Target, an LCCL domain-containing protein from a Leptospiraceae bacterium, possibly only one domain of it: MQRIPRTVGVSLAMALSLTFFLSGCGPEPIDVTCNQSVEDLQATQKSQENLYVVRCPANCSDGSLWGTDVYTTDSSICTAARHAGLMGQEGGEAEIEILPGRKSYEGSMRNGVRTGDWPEYKSSFTVR
Starting design, a minibinder of 78 residues: NPAPAGGNATQAERDAQYIAKIPELVEKVRSAQAQGTEVGRRLAQLHWDKLKEMREQFKEDPVLVAALDRAIAESKPQ

The binding effects described here, like the structures, were all computed, and none was measured at the bench. Whether any of these designs binds in reality is unknown.

The site on the target combined two kinds of surface. One was an aromatic patch formed by Trp66, Trp118 and Pro119. The other was a polar, largely acidic rim that included Glu39, Asp40, Asp74 and Asp117, with Ser64, Ala43 and Lys122 nearby. The binder met it with two helices. In the starting model, helix 1 placed Tyr18 and Lys21 on the aromatic patch, while its Glu24 hydrogen-bonded to the target's Ser64 and its Lys28 paired with the target's Asp40. Helix 2 added Met54 and Phe58 against the patch, and its Lys50 and Glu53 formed salt bridges with the target's Glu39 and Lys122. The starting design served as the first reference.

The first variant carried Y18Q + K21A + L46Y. In the reference, binder Tyr18 lay against the target's Trp118 and Pro119. Binder Lys21 covered Trp66 and Trp118 and formed a salt bridge with Asp74, whereas Leu46 only grazed Glu39, Asp40 and Ala43. The variant was far inferior by the score, and the reference stood. The model placed none of the new side chains reliably, so their contacts could not be read. A likely reason is the loss of side-chain bulk beside the tryptophans, though the three replacements were not separated.

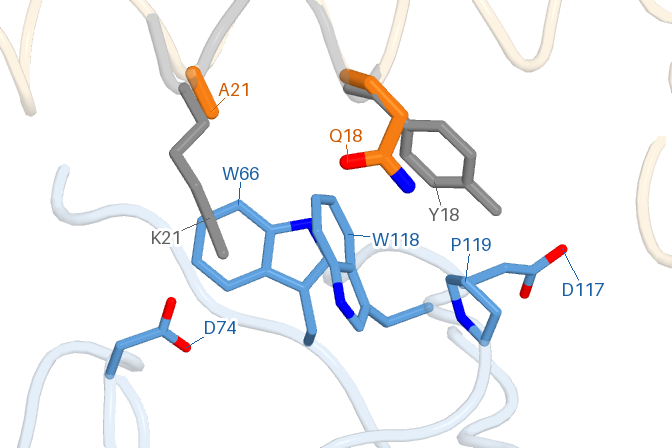
Close-up of Y18Q and K21A, with the old side chains in gray, the new ones in orange and the target's Trp66, Asp74, Asp117, Trp118 and Pro119 in blue. These views use one predicted model apiece and draw its polar contacts as dashes; a bond that most other predictions lack is treated as absent in the text.

The next variant combined Y18H + K28R + R42W. Besides Tyr18 on the aromatic patch, it altered binder Lys28, which hydrogen-bonded to the backbone of the target's Asn35 and paired with Asp40, and binder Arg42, which hydrogen-bonded to the backbone of the target's Ala43. It was expected to be a much weaker binder than the reference, which was kept. Again the complex was not modelled with confidence. K28R preserved the positive charge, so a simple loss of charge at position 28 cannot be the explanation; beyond that, the contacts do not show which replacement did the harm.

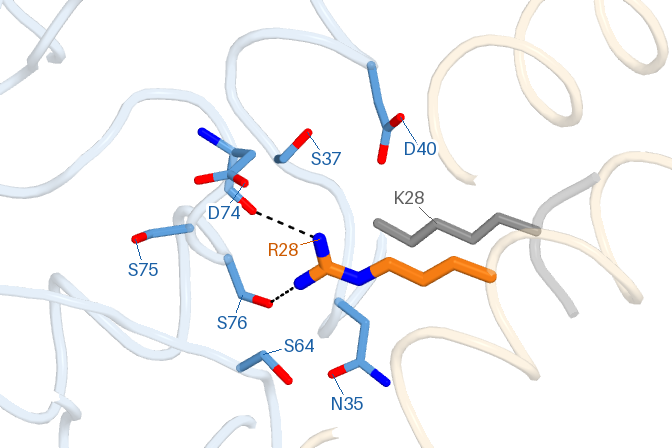
Close-up of K28R, with the target's Asn35, Ser37, Asp40, Ser64, Asp74, Ser75 and Ser76.

In K50R + F58H, both replacements fell on helix 2. Binder Lys50 had formed a salt bridge with the target's Glu39, and binder Phe58 had rested on Trp118 and Pro119. By the score the pair was far inferior, and the reference did not change. No dependable placement emerged for either residue. Since arginine keeps the charge of lysine, the more polar histidine on a hydrophobic patch is the likelier source of trouble, but this remains an inference from a double change.

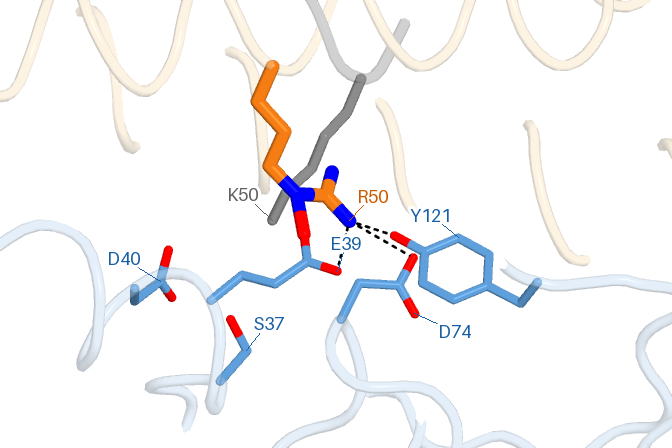
Close-up of K50R, with the target's Ser37, Glu39, Asp40, Asp74 and Tyr121.

A related variant, K50R + F58Y, altered the same two contacts, the salt bridge to the target's Glu39 and the packing on Trp118 and Pro119, but retained an aromatic ring at position 58. It too was a far poorer predicted binder, and the reference was retained. The model was again unsure of the pose. Tyrosine differs from phenylalanine only by a hydroxyl group, so one possibility is that this added polarity was poorly accommodated at position 58; the contacts cannot confirm it.

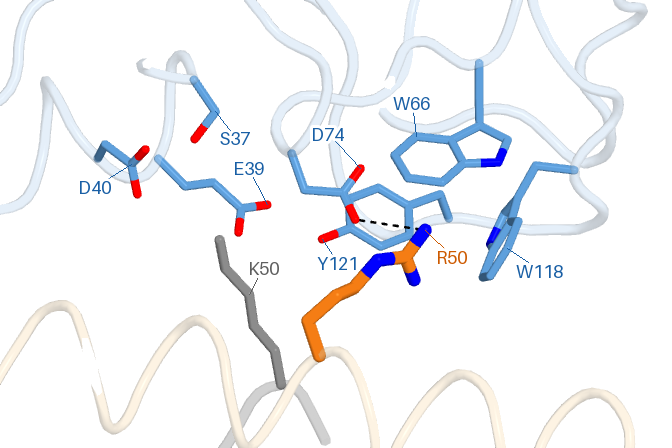
Close-up of K50R, with the target's Ser37, Glu39, Asp40, Trp66, Asp74, Trp118 and Tyr121.

K28A + L43Y came next. The first replacement removed the lysine that bonded to the backbone of the target's Asn35 and to Asp40. The second enlarged binder Leu43, which had only skimmed the target's Asp40 and Ala43. The variant was expected to be a much weaker binder, and it was not carried forward. Neither new residue could be located with confidence. Alanine has no charge to offer Asp40, which may account for part of the loss, although the bulkier tyrosine could also have contributed.

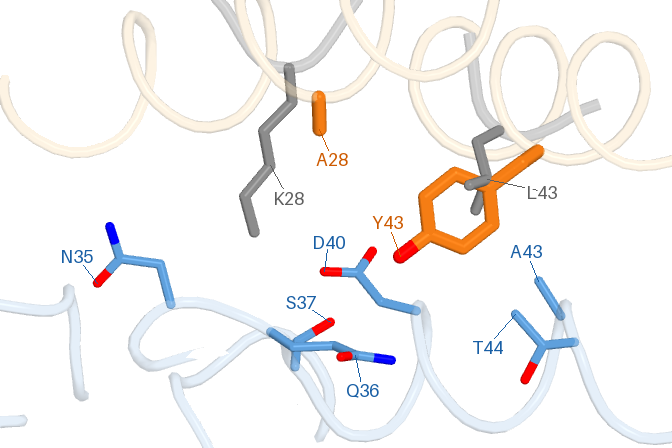
Close-up of K28A and L43Y, with the target's Asn35, Gln36, Ser37, Asp40, Ala43 and Thr44.

The following variant carried K21Y + Q57M + K59R. Binder Lys21 covered the target's Trp66 and Trp118 and paired with Asp74, Gln57 hydrogen-bonded to the backbone of Glu120, and Lys59, in a loop, had no steady contact. This variant was far superior by the score and became the new reference. Tyr21 now lay against Ser64, Trp66 and Trp118 and hydrogen-bonded to Asp74, while Met57 settled on Trp118 and Pro119. Elsewhere, binder Arg14 gained a salt bridge with Asp117 and Gln17 moved onto Trp66, giving up its bond to the Asp117 backbone; Tyr18 lost Pro119. More aromatic and nonpolar surface against the tryptophan patch is a plausible reason, shared between positions 21 and 57.

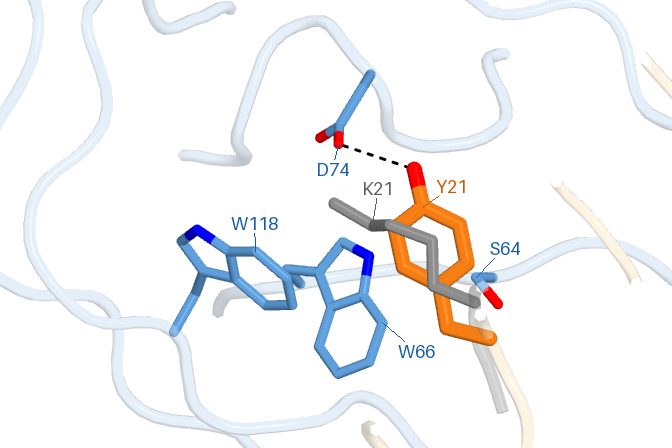
Close-up of K21Y, with the target's Ser64, Trp66, Asp74 and Trp118.

In A5G + F58M, the first replacement lay in a binder loop where Ala5 made only light contact with the target's Ser104, Tyr105 and Asp117. The second replaced the Phe58 that covered Trp118 and Pro119. The variant was inferior by the score, and the reference stayed in place. Gly5 merely brushed Glu106, and Met58 kept no steady contact with the target. The lost packing at position 58 probably mattered more than the slight change at position 5, but the two were not tested apart.

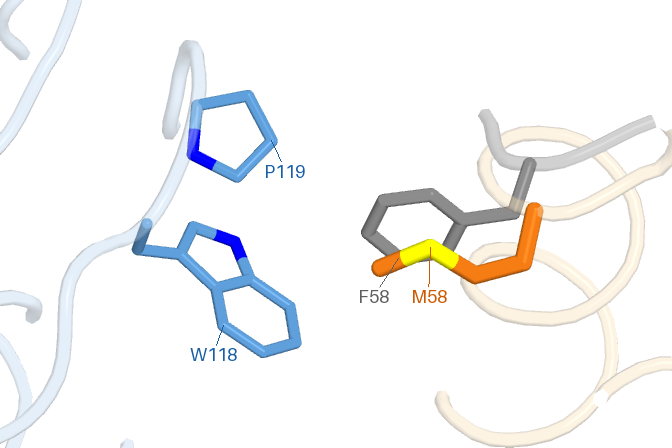
Close-up of F58M, with the target's Trp118 and Pro119.

Y18R + V39E altered one residue on each helix. In the reference, binder Tyr18 rested on the target's Trp66 and Trp118 and hydrogen-bonded to the backbone of Asp117, whereas binder Val39 only touched the edge of Ala43 and Thr44. The variant was a better predicted binder and replaced the reference. Arg18 reproduced all of the tyrosine's contacts, and Glu39 still made only marginal contact with Ala43. Binder Lys28 packed against Asp40 and Met57 reached Tyr121, while Leu43 and His47 lost their contacts with Asp40. These mixed changes do not explain the gain.

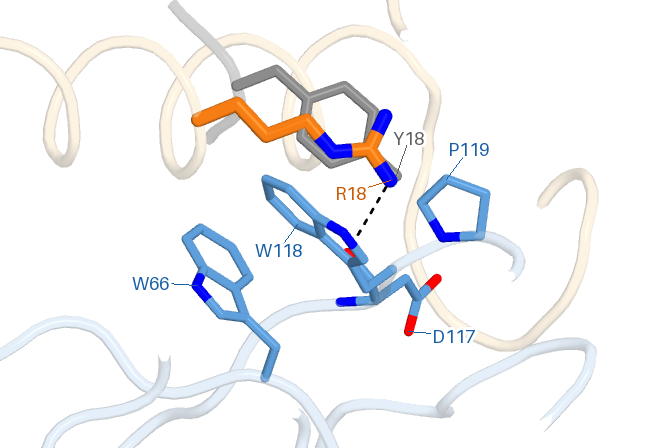
Close-up of Y18R, with the target's Trp66, Asp117, Trp118 and Pro119.

The next pair was E39L + K50E. Binder Glu39 had scarcely met the target's Ala43, but binder Lys50 formed salt bridges with the target's Glu39 and Asp74 and hydrogen-bonded to Tyr121. The result was a poorer predicted binder, and the reference was unchanged. Leu39 gained packing against the target's Thr44, and His47 regained a hydrogen bond to Asp40. Glu50, however, sat close to two target acids, and binder Glu24 lost its packing on Gly63 and Ser64. Repulsion between like charges around position 50 is the probable reason.

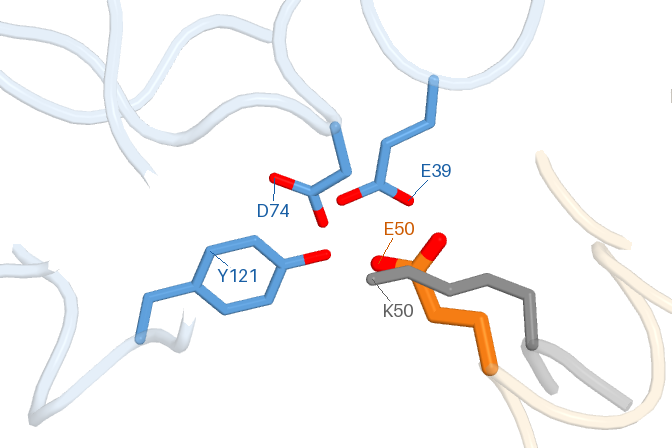
Close-up of K50E, with the target's Glu39, Asp74 and Tyr121.

A9I + Y21K paired a loop residue that scarcely reached the target's Asp117 with the tyrosine that covered Ser64, Trp66 and Trp118 and bonded to Asp74. The variant was expected to be a much weaker binder, so the reference remained. The model yielded no trustworthy pose. Lysine could still offer a positive charge to Asp74, but not an aromatic ring to the tryptophans, which may be why it served less well here. A contribution from Ile9 cannot be excluded.

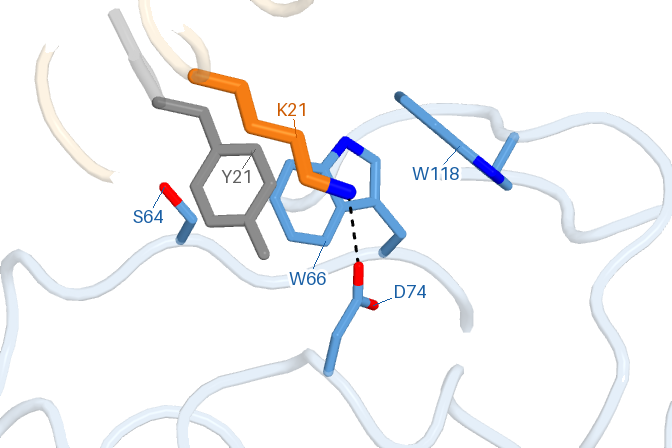
Close-up of Y21K, with the target's Ser64, Trp66, Asp74 and Trp118.

N8H + L46H + K50R changed two residues with slight contacts, Asn8 near the target's Glu106 and Leu46 near Ala43, together with the lysine that paired with Glu39 and Asp74 and bonded to Tyr121. By the score this variant was level with the reference, which was kept. His46 packed against Glu39, Asp40 and Ala43 and hydrogen-bonded to Asp40, and Arg50 preserved both salt bridges. Against this, binder Lys28 no longer packed on Asp40, and binder Glu53 came near the target's Glu39, a contact between like charges. The gains and losses may simply have balanced.

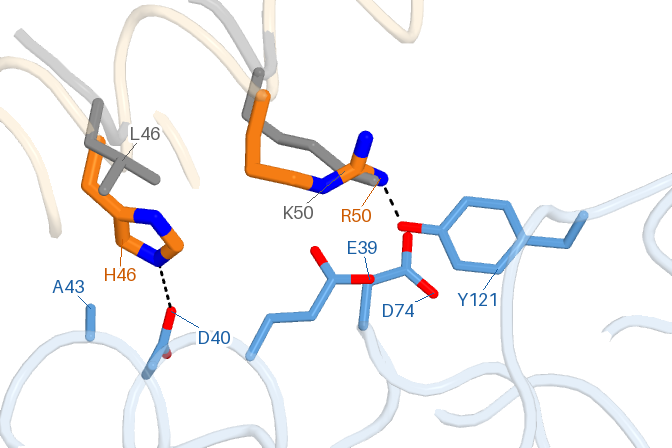
Close-up of L46H and K50R, with the target's Glu39, Asp40, Ala43, Asp74 and Tyr121.

N8Q + E24L followed. Gln8 replaced an asparagine with little contact, while Leu24 replaced a glutamate that packed against the target's Gly63 and Ser64 and hydrogen-bonded to both the side chain and the backbone of Ser64. The variant was a poorer predicted binder and was set aside. Leu24 only grazed Ser64, and binder Lys28 lost its packing on Asp40. A nonpolar side chain cannot replace those hydrogen bonds, which is the likely reason.

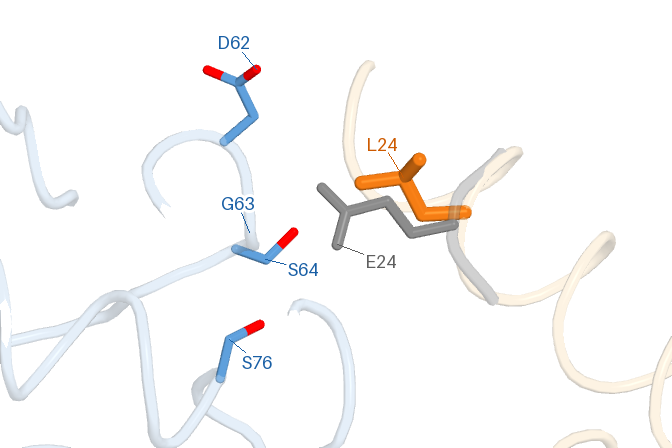
Close-up of E24L, with the target's Asp62, Gly63, Ser64 and Ser76.

With E24N + E53Q, the same Ser64 contacts were altered, along with the salt bridge between binder Glu53 and the target's Lys122. The variant was far inferior by the score, leaving the reference as it was. Neither residue was placed with confidence. Asparagine is shorter than glutamate, and glutamine has no charge for Lys122, so either replacement could have weakened the interface.

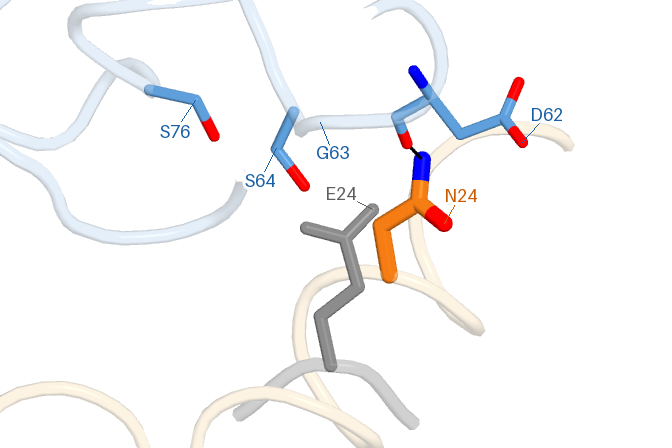
Close-up of E24N, with the target's Asp62, Gly63, Ser64 and Ser76.

N8R + R18N + R42I affected three places: the lightly engaged Asn8, the Arg18 that lay on the target's Trp66 and Trp118 and bonded to the backbone of Asp117, and the Arg42 that bonded to the backbone of Ala43. This was expected to be a much weaker binder, and the reference held. Asn18 only brushed Trp118, Ile42 made little contact with Ala43, and Arg8 just touched Asp117. Binder Glu13 gained a salt bridge with Arg114, but Gln17 left Trp66, and Tyr21 lost both its bond to Asp74 and its packing on Trp118. Asparagine was probably too short to replace arginine at position 18, though Ile42 also gave up a hydrogen bond.

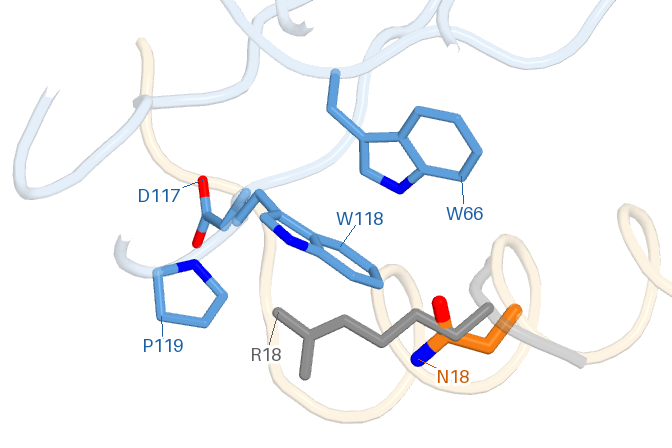
Close-up of R18N, with the target's Trp66, Asp117, Trp118 and Pro119.

H47N + K52L changed two helix 2 residues. Binder His47 scarcely met the target's Asp40, and Lys52 had no steady contact. The variant was superior by the score and was adopted as the reference. Asn47 hydrogen-bonded to Asp40, while Leu52 still did not engage the target. Binder Glu39 and Leu43 both packed against Thr44, and Leu43 also reached Asp40; in exchange, Lys28 lost its packing on Asp40 and Met57 its contact with Tyr121. The new hydrogen bond may have helped, but an indirect effect of Leu52 was not ruled out.

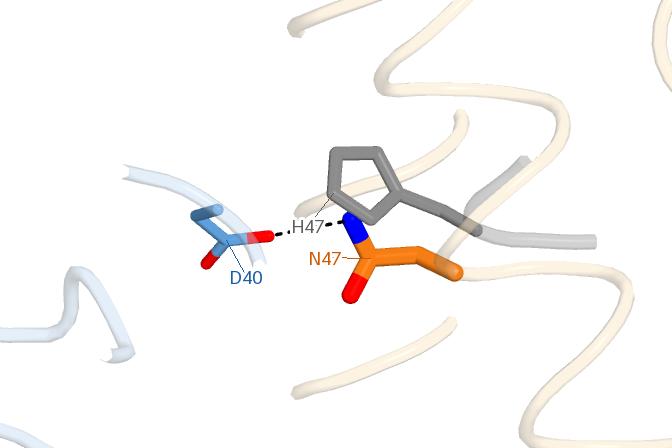
Close-up of H47N, with the target's Asp40.

E24Y + F58Q then altered the glutamate that bonded to the target's Ser64 and the phenylalanine that covered Trp118 and Pro119. It was a far poorer predicted binder, and the reference was not replaced. The binder shifted on the site. Tyr24 hydrogen-bonded to the backbones of Asn35, Asp74 and Ser76, but Gln58 held no steady contact. Gln17 and Arg18 both left Trp66, and Arg18 lost its bond to the Asp117 backbone. The polar glutamine was probably a poor substitute on the hydrophobic patch, while the larger tyrosine may have contributed to the shift.

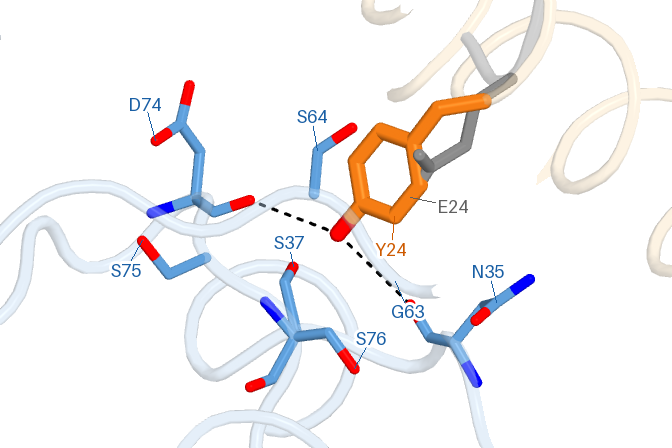
Close-up of E24Y, with the target's Asn35, Ser37, Gly63, Ser64, Asp74, Ser75 and Ser76.

R18Y + E39V put back the residues that the starting design had at these positions. Binder Arg18 lay on the target's Trp66 and Trp118 and bonded to the backbone of Asp117; binder Glu39 packed against Thr44. The score hardly distinguished this variant from the reference, which was retained. Tyr18 and Val39 kept all of those contacts, which fits the even result. In this setting, then, the charged pair offered no clear advantage over the original one.

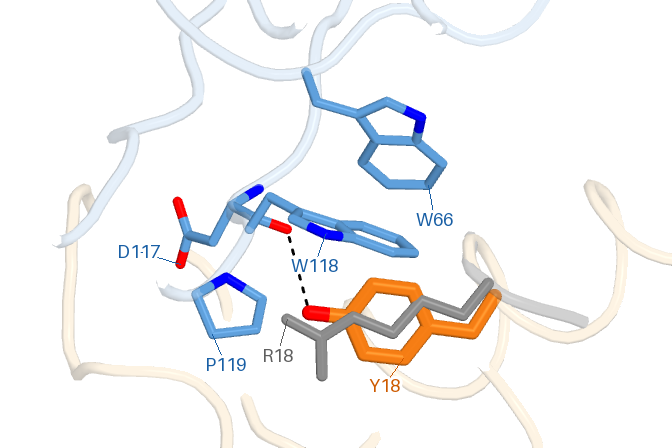
Close-up of R18Y, with the target's Trp66, Asp117, Trp118 and Pro119.

Q35A + E39V joined a helix 1 residue without steady target contact to the position that packed against the target's Thr44. Predicted binding was essentially unchanged, and the reference stayed. Ala35 remained clear of the target and Val39 still met Thr44. With the direct contacts preserved, there was little reason to expect a large difference.

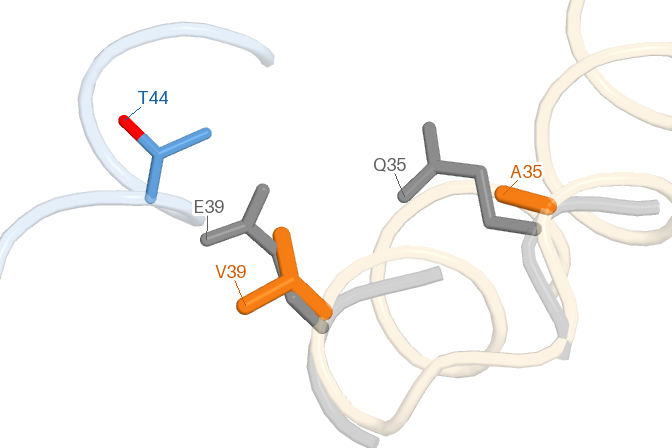
Close-up of Q35A and E39V, with the target's Thr44.

R18E + L43M altered the arginine on the target's Trp66 and Trp118 and the leucine that packed against Asp40 and Thr44. The variant was inferior by the score, and the reference was kept. Met43 preserved the leucine's contacts, but Glu18 kept only Trp118. Binder Glu24 gained contacts with Asn35 and Ser76 and Leu46 packed on Asp40, while Arg14 lost its packing on Asp117 and Tyr21 both of its hydrogen bonds to Asp74. An acidic side chain near Asp117 is a likely cause, although Met43 was not tested alone.

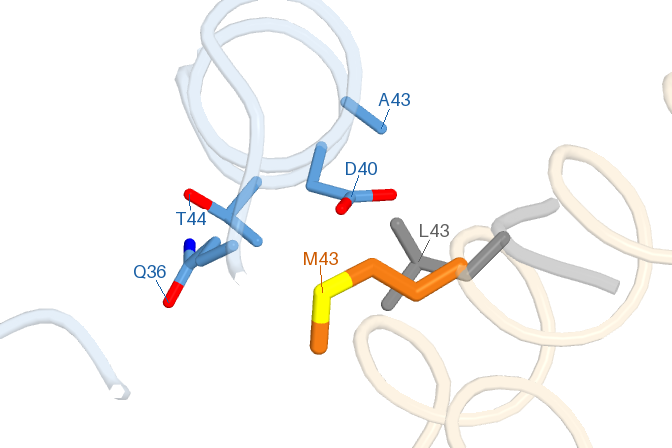
Close-up of L43M, with the target's Gln36, Asp40, Ala43 and Thr44.

The best design overall was the reference established by H47N + K52L. It also carried K21Y, Q57M, K59R, Y18R and V39E, and it was predicted to bind far better than the starting design.
Final design: NPAPAGGNATQAERDAQRIAYIPELVEKVRSAQAQGTEEGRRLAQLNWDKLLEMREMFREDPVLVAALDRAIAESKPQ

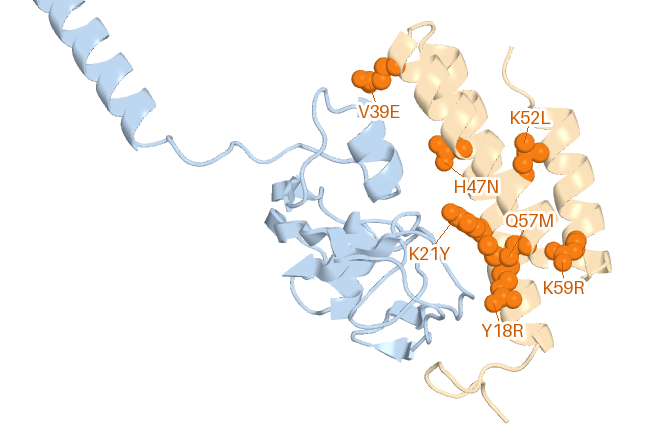
The whole final complex, with the target in pale blue, the binder in pale orange and the side chains that differ from the start as orange spheres.

Taken together, the predictions favored a binder that covers the target's Trp66, Trp118 and Pro119 with large side chains and meets the surrounding polar rim with matched charges and hydrogen bonds. Position 21 suited tyrosine, which joined aromatic packing to a hydrogen bond with Asp74. At position 58, phenylalanine was the safest choice: histidine, tyrosine, methionine and glutamine all appeared in poorer variants, though never alone. Met54 and Met57 completed the nonpolar cover. Position 18 needed a side chain long enough to reach both tryptophans and the Asp117 backbone. Arginine and tyrosine did so about equally well, while glutamine, histidine, asparagine and glutamate accompanied losses.

Around the rim, position 50 called for a positive charge facing the target's Glu39 and Asp74; arginine was tolerated in one combination, and glutamate was unfavorable. Glutamate at position 24 matched Ser64, and leucine, asparagine and tyrosine all came with losses. Lys28 and Arg42 also seemed worth keeping, for their bonds to Asn35, Asp40 and Ala43, as did Glu53 opposite Lys122, but the evidence there came only from combined changes. Asparagine at position 47 was favored for its bond to Asp40, with the same doubt. Position 39 was permissive, accepting glutamate or valine.

The main things to avoid were acidic side chains facing the target's acids, small or short residues beside the tryptophans, and polar replacements for Phe58.